# Designing a minibinder for a Eucalyptus F-box associated domain-containing protein

Target sequence: MGVYLHGRLYWIMRRKGVRNSAKVLVAFDIRTESFVEVDLPNVIDNRLRMDLAALPGRLCLIVYREPRVVDVWFLRVYILHRPWAPLFSLRDHWWSCRPIQLLAYSEDGSQVLVQVSSTTLGWYNLETGGVKPFHINGVPPSSATCLPI

Starting binder: SKAEEKVEADRKKLAPKISKIFLKYKKLAEQDEDYNGTYYETLEAILKEIKELLKDGRKKIAQIIKEN

A model of the two together, with the target as the first chain:
């Protein structure tokens, strides 16, 4: 449920008492026993579905926009005035009812492996913005791999 | 160091327990019609429970440091 990274636990929470309930990142620092609030990126609509994920060394925020656009941000540690930076966006028509998974960096760090269905993965090239989809055969879908939105 | 590694391992074991406390209050705020806690009252309740959990963790960390 929460994401653990570098001695902190992260959640997205809602602040009650505002129209459309604003979302905020809440971090609990185990060492200082204190909360830190981090504003989310300046997205237009806090009602959008969002997921937290970890890639090695980075907390990521996955934001699902219509139609069929997914934005991925990462948290810049120690840059408080602009804490989120864009990592990449998927703009292709990829079964918009399915959540994505961030699986790994490539060996040289230039690409991110993304899973968009039980059978479809792709290497997103961070420098070019291109994606190379590929399919896995002979592995049956599991109930945990691809969930309806 | 060896002491630092043991302290980090113990903190990592706390993460699931702290996550359960957060999940409890998240479910309460989202599913209980009678729950009236504000956002800040909810965080304060979460913090109180986490601090009780961490009392035992401080003892374990102090013991680990003494062993080195």
């Amino acid at each position: 449920m929460g994401v653990y990274l570098h001695g902190r636990l992260y959640w997205i929470m809602r602040r009650k008492g505002v129209r459309n309930s604003a979302k905020v990142l809440v971090a609990f620092d185990i060492r200082t026993e204190s909360f830190v609030e981090v504003d989310l990126p300046n997205v237009i609509d806090n009602r959008l579905r969002m997921d937290l994920a970890a890639l090695p060394g980075r907390l990521c925020l996955i934001v699902y926009r219509e139609p069929r656009v997914v934005d991925v941000w990462f948290l810049r540690v120690y840059i408080l005035h602009r804490p989120w930076a864009p990592l990449f966006s998927l703009r292709d028509h990829w079964w918009s009812c399915r959540p994505i998974q961030l699986l790994a960096y490539s060996e040289d760090g230039s690409q991110v492996l993304v899973q968009v269905s039980s059978t479809t993965l792709g290497w997103y090239n961070l420098e070019t913005g291109g994606v190379k989809p590929f399919h896995i055969n002979g592995v049956p879908p599991s109930s945990a791999t691809c969930l309806p939105i | 160091s060896k002491a630092e590694e043991k302290v980090e391992a113990d903190r990592k074991k706390l993460a699931p327990k702290i996550s359960k406390i957060f999940l409890k209050y998240k479910k309460l705020a989202e599913q209980d019609e009678d729950y009236n806690g504000t956002y800040y009252e909810t965080l304060e309740a979460i913090l109180k429970e986490i601090k009780e959990l961490l009392k035992d963790g401080r003892k374990k960390i102090a013991q680990i440091i003494k062993e080195n």

All structures and binding effects here are computed, not measured.

## 1. K12Q/R58K

Binder K12 (helix 1) lies against target Y4, and binder R58 (helix 2) forms a salt bridge with target E33. Is K12Q/R58K predicted to retain, exceed or fall short of the starting design's binding?

Result: It roughly retains it, so the starting design remains the current lead. Both contacts survive, probably because glutamine offers a similar stalk and lysine keeps the positive charge.

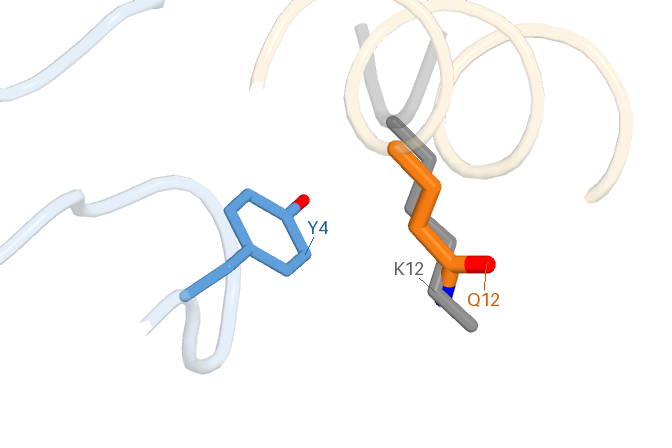
K12Q beside target Y4, with the old side chain gray, the new one orange and target residues blue. Only one of the repeated predictions is pictured each time, with dashes for its possible hydrogen bonds; only those that persist from model to model count as bonds in the text.

## 2. Y39Q/L54G

On helix 2, binder Y39 rests on target M13, R14, R15, V24 and E37, hydrogen-bonding to E37. Binder L54 touches target E33. In the model, does Y39Q/L54G tighten or loosen the complex?

Result: It loosens it greatly, leaving no reliable placement. Losing the ring's broad surface could be responsible, as could glycine weakening the helix.

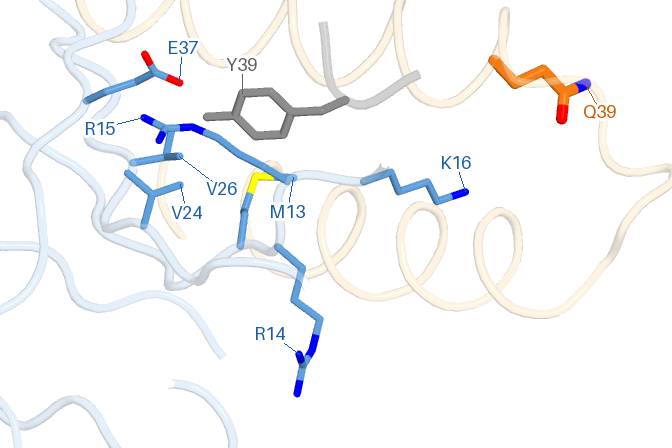
Y39Q overlaid on the current lead's pose, near target M13, R14, R15, V24 and E37.

## 3. I18P/Y40E

Binder I18 (helix 1) nestles against target L9, F28 and I30, while binder Y40 (helix 2) grazes target R15 and E37. If I order I18P/Y40E, should I expect better or worse binding?

Result: Far worse, with no dependable docked position. Proline probably distorts the helix at a hydrophobic contact, though Y40E may contribute.

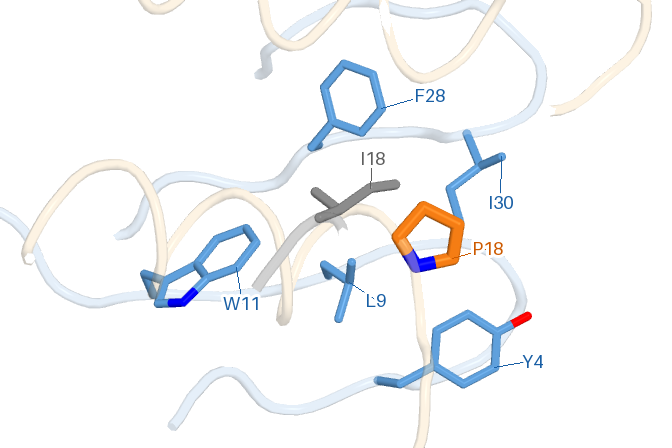
I18P overlaid on the current lead's pose, near target L9, F28 and I30.

## 4. E8D/R11L

On helix 1, binder E8 hydrogen-bonds to target Y4. Binder R11 lies against target I30 and R31, close to R31's positive charge. Does E8D/R11L match, exceed or trail the current lead in predicted binding?

Result: It exceeds it and becomes the current lead. D8 packs against target Y4 and hydrogen-bonds through both side chain and backbone. L11 touches target Y4, I30 and R31, and binder K51 now meets target E33. A snugger fit and relief of charge repulsion may both help.

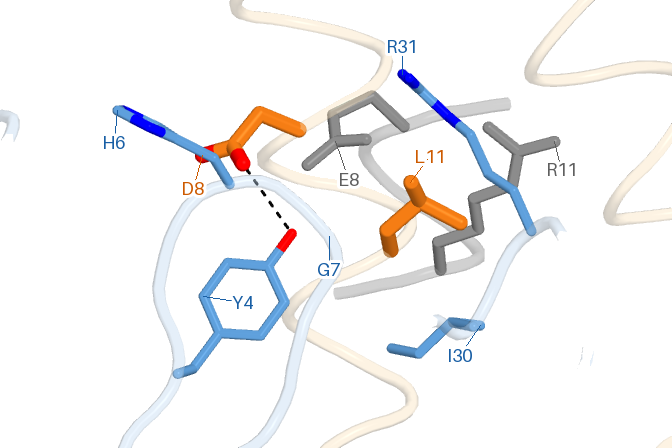
E8D and R11L among target Y4, I30 and R31.

## 5. L11G/I18L

Binder L11 covers target Y4, I30 and R31, and binder I18 meets target L9, F28 and I30. Does L11G/I18L tighten or loosen the computed complex?

Result: It loosens it. G11 only skims target Y4 and I30, and L18 keeps just L9. New hydrogen bonds from binder D8 and K26 to the target backbone apparently cannot offset the lost hydrophobic packing.

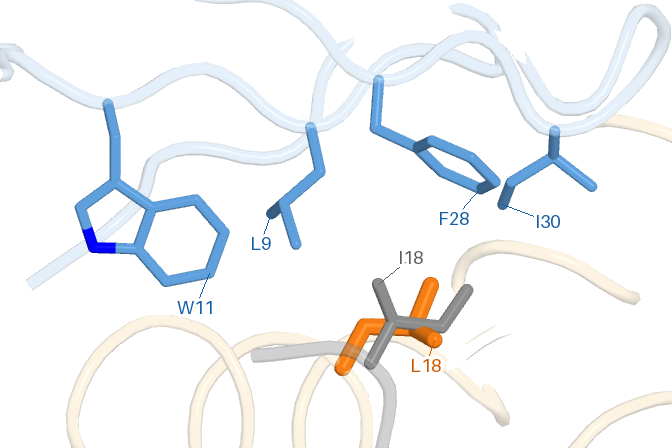
I18L with target L9, W11, F28 and I30.

## 6. K12E/F22M

Binder K12 touches target Y4, and binder F22 (helix 1) sits against target W11, M13 and F35. Would an order of K12E/F22M be expected to bind better or worse?

Result: Much worse. E12 still touches target Y4, but M22 keeps only W11, and binder D8 loses part of its hold on Y4. Methionine probably fills this aromatic patch poorly, though the charge reversal may also matter.

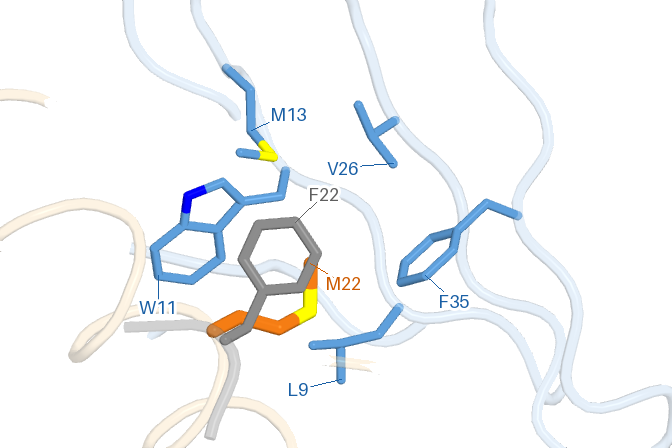
F22M facing target W11, M13 and F35.

## 7. A15D/I50V

Binder A15 (helix 1) fits against target Y4 and L9, and binder I50 (helix 2) against target F28. Is A15D/I50V predicted to keep, surpass or fall below the current lead's binding?

Result: It falls far below. D15 loses target L9 and binder D8 stops packing against target Y4, while V50 still reaches F28. A charge in a tight, nonpolar spot is the likelier culprit.

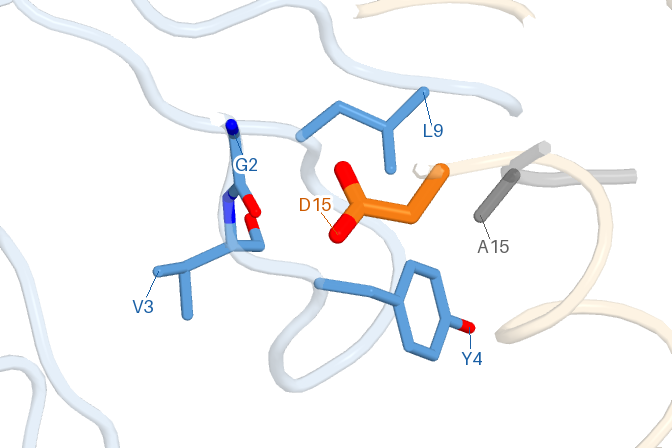
A15D near target Y4 and L9.

## 8. D8Y/L14I

Binder D8 hydrogen-bonds to and lies against target Y4, while binder L14 (helix 1) brushes target I30. In the model, does D8Y/L14I strengthen or weaken the complex?

Result: It weakens it severely, and no trustworthy arrangement emerges. Tyrosine may be too bulky to reproduce aspartate's close bonding, but L14I is not tested separately.

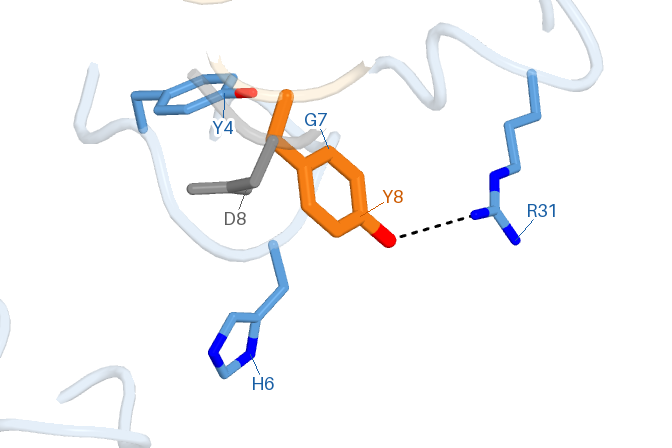
D8Y with target Y4, H6, G7 and R31.

## 9. V7F/D32S

Neither binder V7 (helix 1) nor binder D32 (loop) touches the target consistently. I'm considering ordering V7F/D32S: is its predicted binding better or worse?

Result: Worse. F7 gains contact with target R31, and S32 stays clear of the interface. These contacts do not explain the drop.

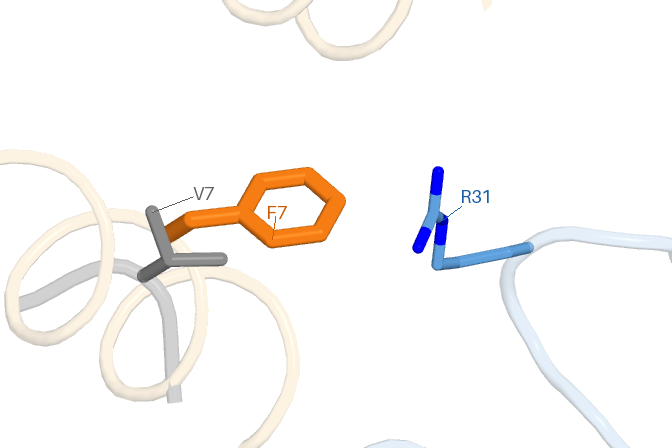
V7F beside target R31.

## 10. I46L/I50F

On helix 2, binder I46 rests on target F35 and binder I50 on target F28. Does I46L/I50F retain, exceed or fall short of the current lead's computed binding?

Result: It falls far short. F50 reaches both target rings, but L46 loses steady contact, and binder L43 and L47 come away from target M13 and F35, respectively. The larger side chain may wedge the helix out of place.

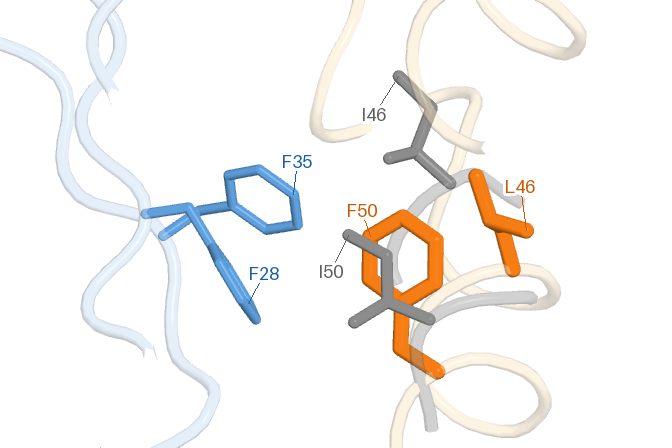
I46L and I50F against target F28 and F35.

## 11. S19D/L47N

Binder S19 (helix 1) lightly touches target G2, L9 and W11, and binder L47 (helix 2) packs against target F28 and F35. Does S19D/L47N tighten or loosen the modelled complex?

Result: It tightens it, and this candidate becomes the current lead. D19 hydrogen-bonds to target W11 and the G2 backbone. N47 gives up target F28 but keeps F35 and hydrogen-bonds to the E33 backbone. Binder I18 also gains target W11. Both changes plausibly satisfy polar groups bordering the hydrophobic patch, and neither can take sole credit.

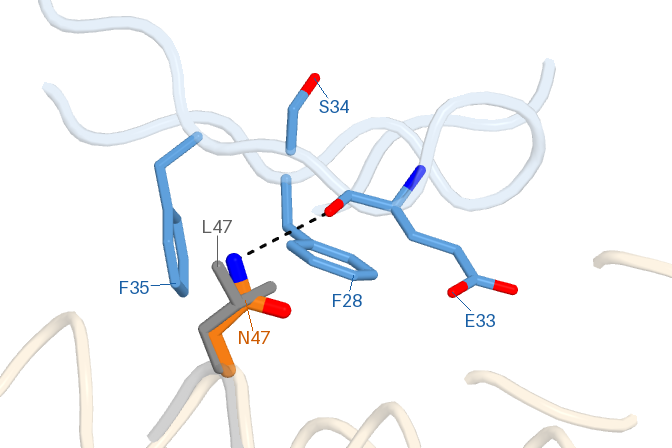
L47N with target F28, E33, S34 and F35.

## 12. G37K/K59P

Binder G37 (loop) and K59 (helix 2) make no lasting target contact. If I order G37K/K59P, should I expect stronger or weaker binding?

Result: Neither; it is about the same, and the current lead stays. Both positions remain off the interface. Binder L11 loses target I30 and binder N47 loses its hydrogen bond, at little apparent cost.

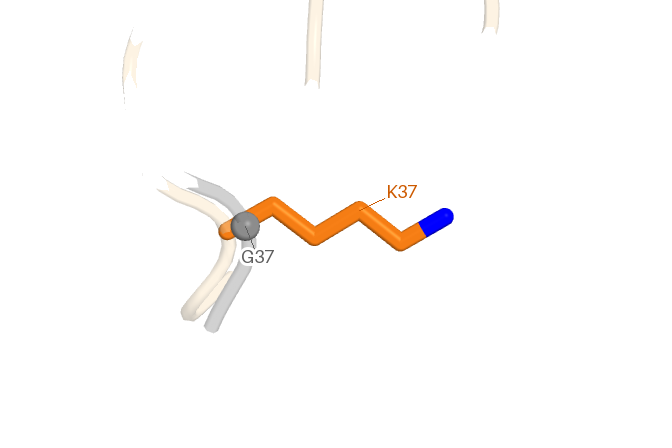
G37K, with no target residue near enough to draw.

## 13. E44K/K59P

Binder E44 (helix 2), like K59, has no steady partner on the target. Is E44K/K59P predicted to match, exceed or trail the current lead's binding?

Result: It roughly matches it and is not carried forward. Neither new residue engages the target, which probably explains why a charge reversal and a proline are tolerated.

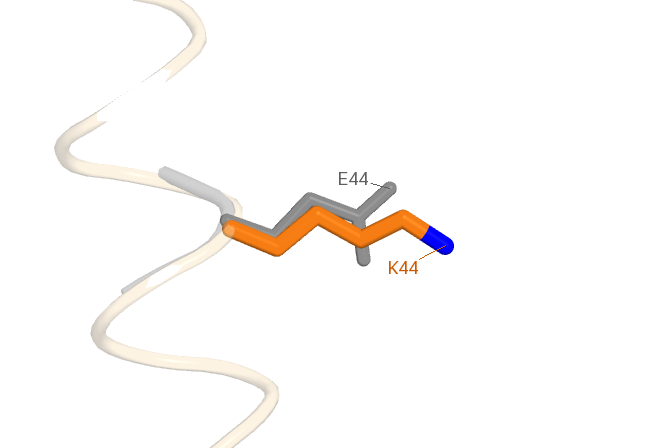
E44K, with no target residue within drawing range.

## 14. N36K/E41Q

Binder N36 (loop) and E41 (helix 2) lack consistent target contacts. In the model, does N36K/E41Q tighten or loosen the complex?

Result: Neither, and the current lead stays. The new side chains remain uninvolved. Binder E30 gains a hydrogen bond to the target R14 backbone without evident benefit.

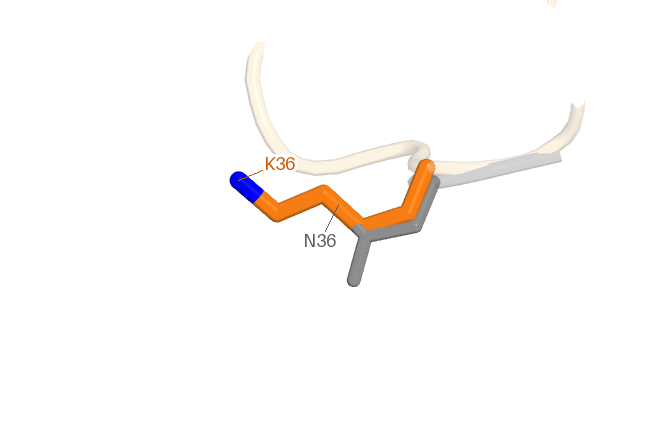
N36K, with no target residue close enough to show.

## 15. I50S/K51F

On helix 2, binder I50 meets target F28 and binder K51 lies along target E33. Would I50S/K51F, if ordered, be expected to bind better or worse?

Result: Far worse. S50 and F51 only graze those partners, and binder F22 loses target V26. Serine is probably too small and polar to cover F28, while phenylalanine seems a poor neighbor for acidic E33.

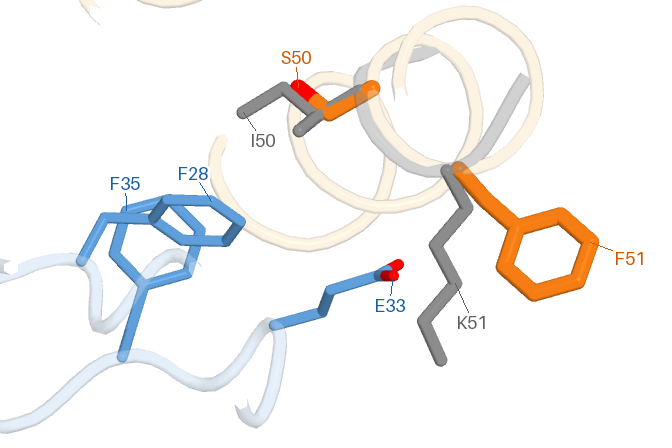
I50S and K51F near target F28, E33 and F35.

## 16. D8Y/A15K

Binder D8 hydrogen-bonds to target Y4, and binder A15 tucks against target Y4 and L9. Does D8Y/A15K keep, surpass or fall below the current lead's predicted binding?

Result: It falls far below, with no convincing docked structure. Both changes add bulk around target Y4, suggesting crowding. Each position also features in an earlier large loss, but neither is changed alone.

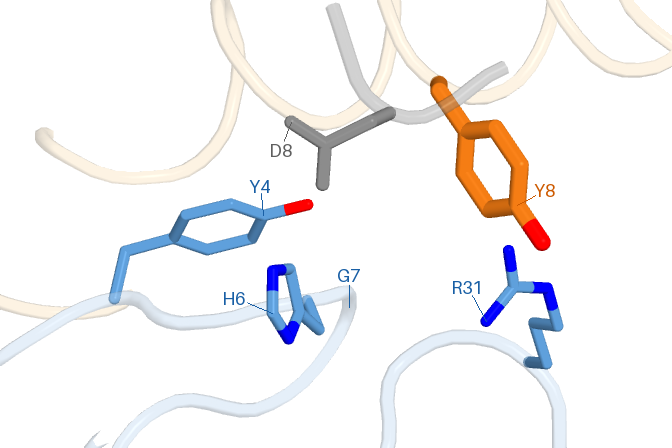
D8Y overlaid on the current lead's pose, near target Y4, H6, G7 and R31.

## 17. I18A/Y40F

Binder I18 spans target L9, W11, F28 and I30, while binder Y40 skims target R15 and E37. Does I18A/Y40F tighten or loosen the computed complex?

Result: It loosens it. A18 keeps only target W11, F40 has no steady contact, and binder D8, L11 and A15 each lose some of their grip. Despite new contacts elsewhere, alanine probably leaves a gap that isoleucine fills.

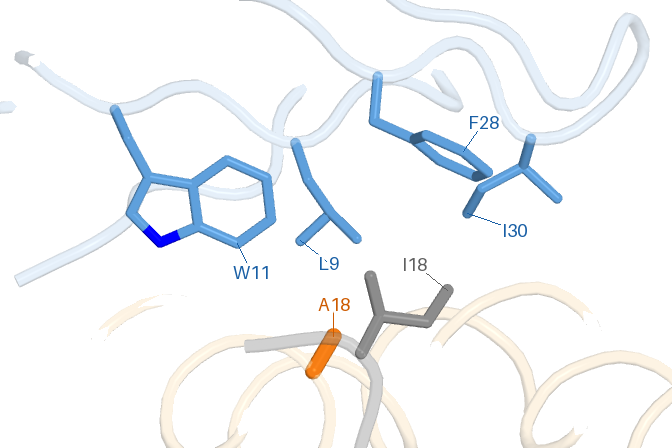
I18A with target L9, W11, F28 and I30.

## 18. Y35E/Y39K

Binder Y35 (loop) has no steady target contact. Binder Y39 lies across target M13, R15, V24 and E37, hydrogen-bonding to E37. I'm weighing an order of Y35E/Y39K: is it predicted to bind better or worse?

Result: Much worse. E35 just brushes target G17. K39 forms a salt bridge with target E37, but loses V24 and sits near positively charged R15. Together with the Y39Q candidate, this suggests that a polar chain cannot replace the ring, though Y35E may contribute.

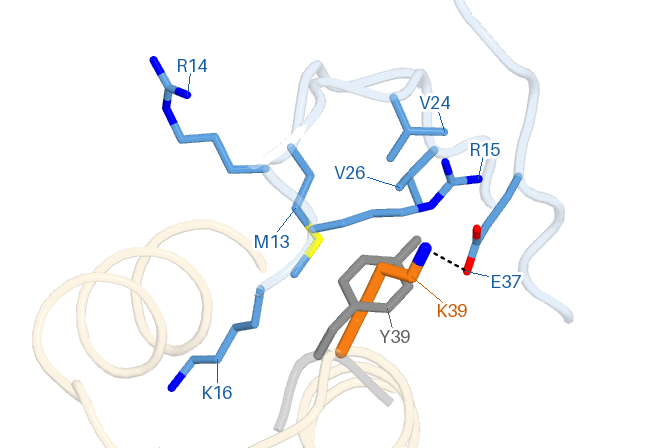
Y39K among target M13, R15, V24 and E37.

## What the predictions favor

The best design is candidate 11, carrying E8D/R11L/S19D/L47N. Its predicted binding is far better than the starting design's, and its interface is modelled with confidence.

Final binder: SKAEEKVDADLKKLAPKIDKIFLKYKKLAEQDEDYNGTYYETLEAINKEIKELLKDGRKKIAQIIKEN

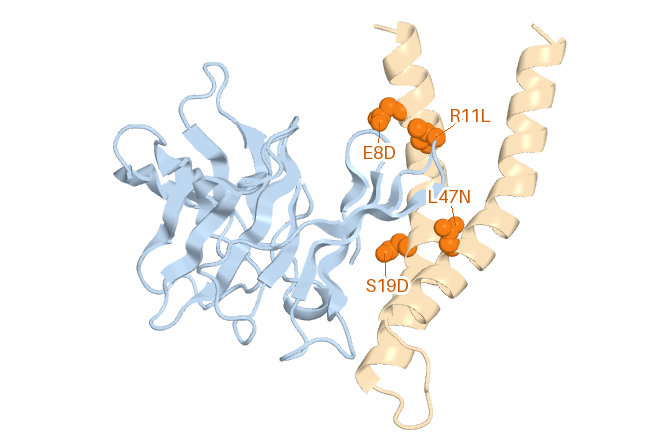
The final complex, with the target pale blue, the binder pale orange and side chains that differ from the start as orange spheres.

Because changes come in pairs, preferences at single positions are inferences. The predictions favor closely fitted hydrophobic side chains over the target's strands: binder I18 on target L9, W11, F28 and I30; binder F22 on target W11, M13, V26 and F35; and binder I46 and I50 on target F35 and F28, respectively. Shape seems to matter, since candidates with smaller, larger or differently branched residues here all fare worse.

Around target Y4, the model prefers a short hydrogen-bonding residue at binder position 8, leucine at 11 and little bulk at 15. It favors tyrosine at binder position 39, packing against target M13 and V24 while bonding to E37. At the edges, binder D19 and N47 suit target W11 and exposed backbone, and either arginine or lysine at binder position 58 pairs with target E33.

The predictions argue against proline or glycine at helical contact positions, charge at binder position 15, bulk at 8, and probably positive charges beside target R15 or R31. The changes tried at binder positions 36, 37, 41, 44 and 59, away from the interface, make little predicted difference.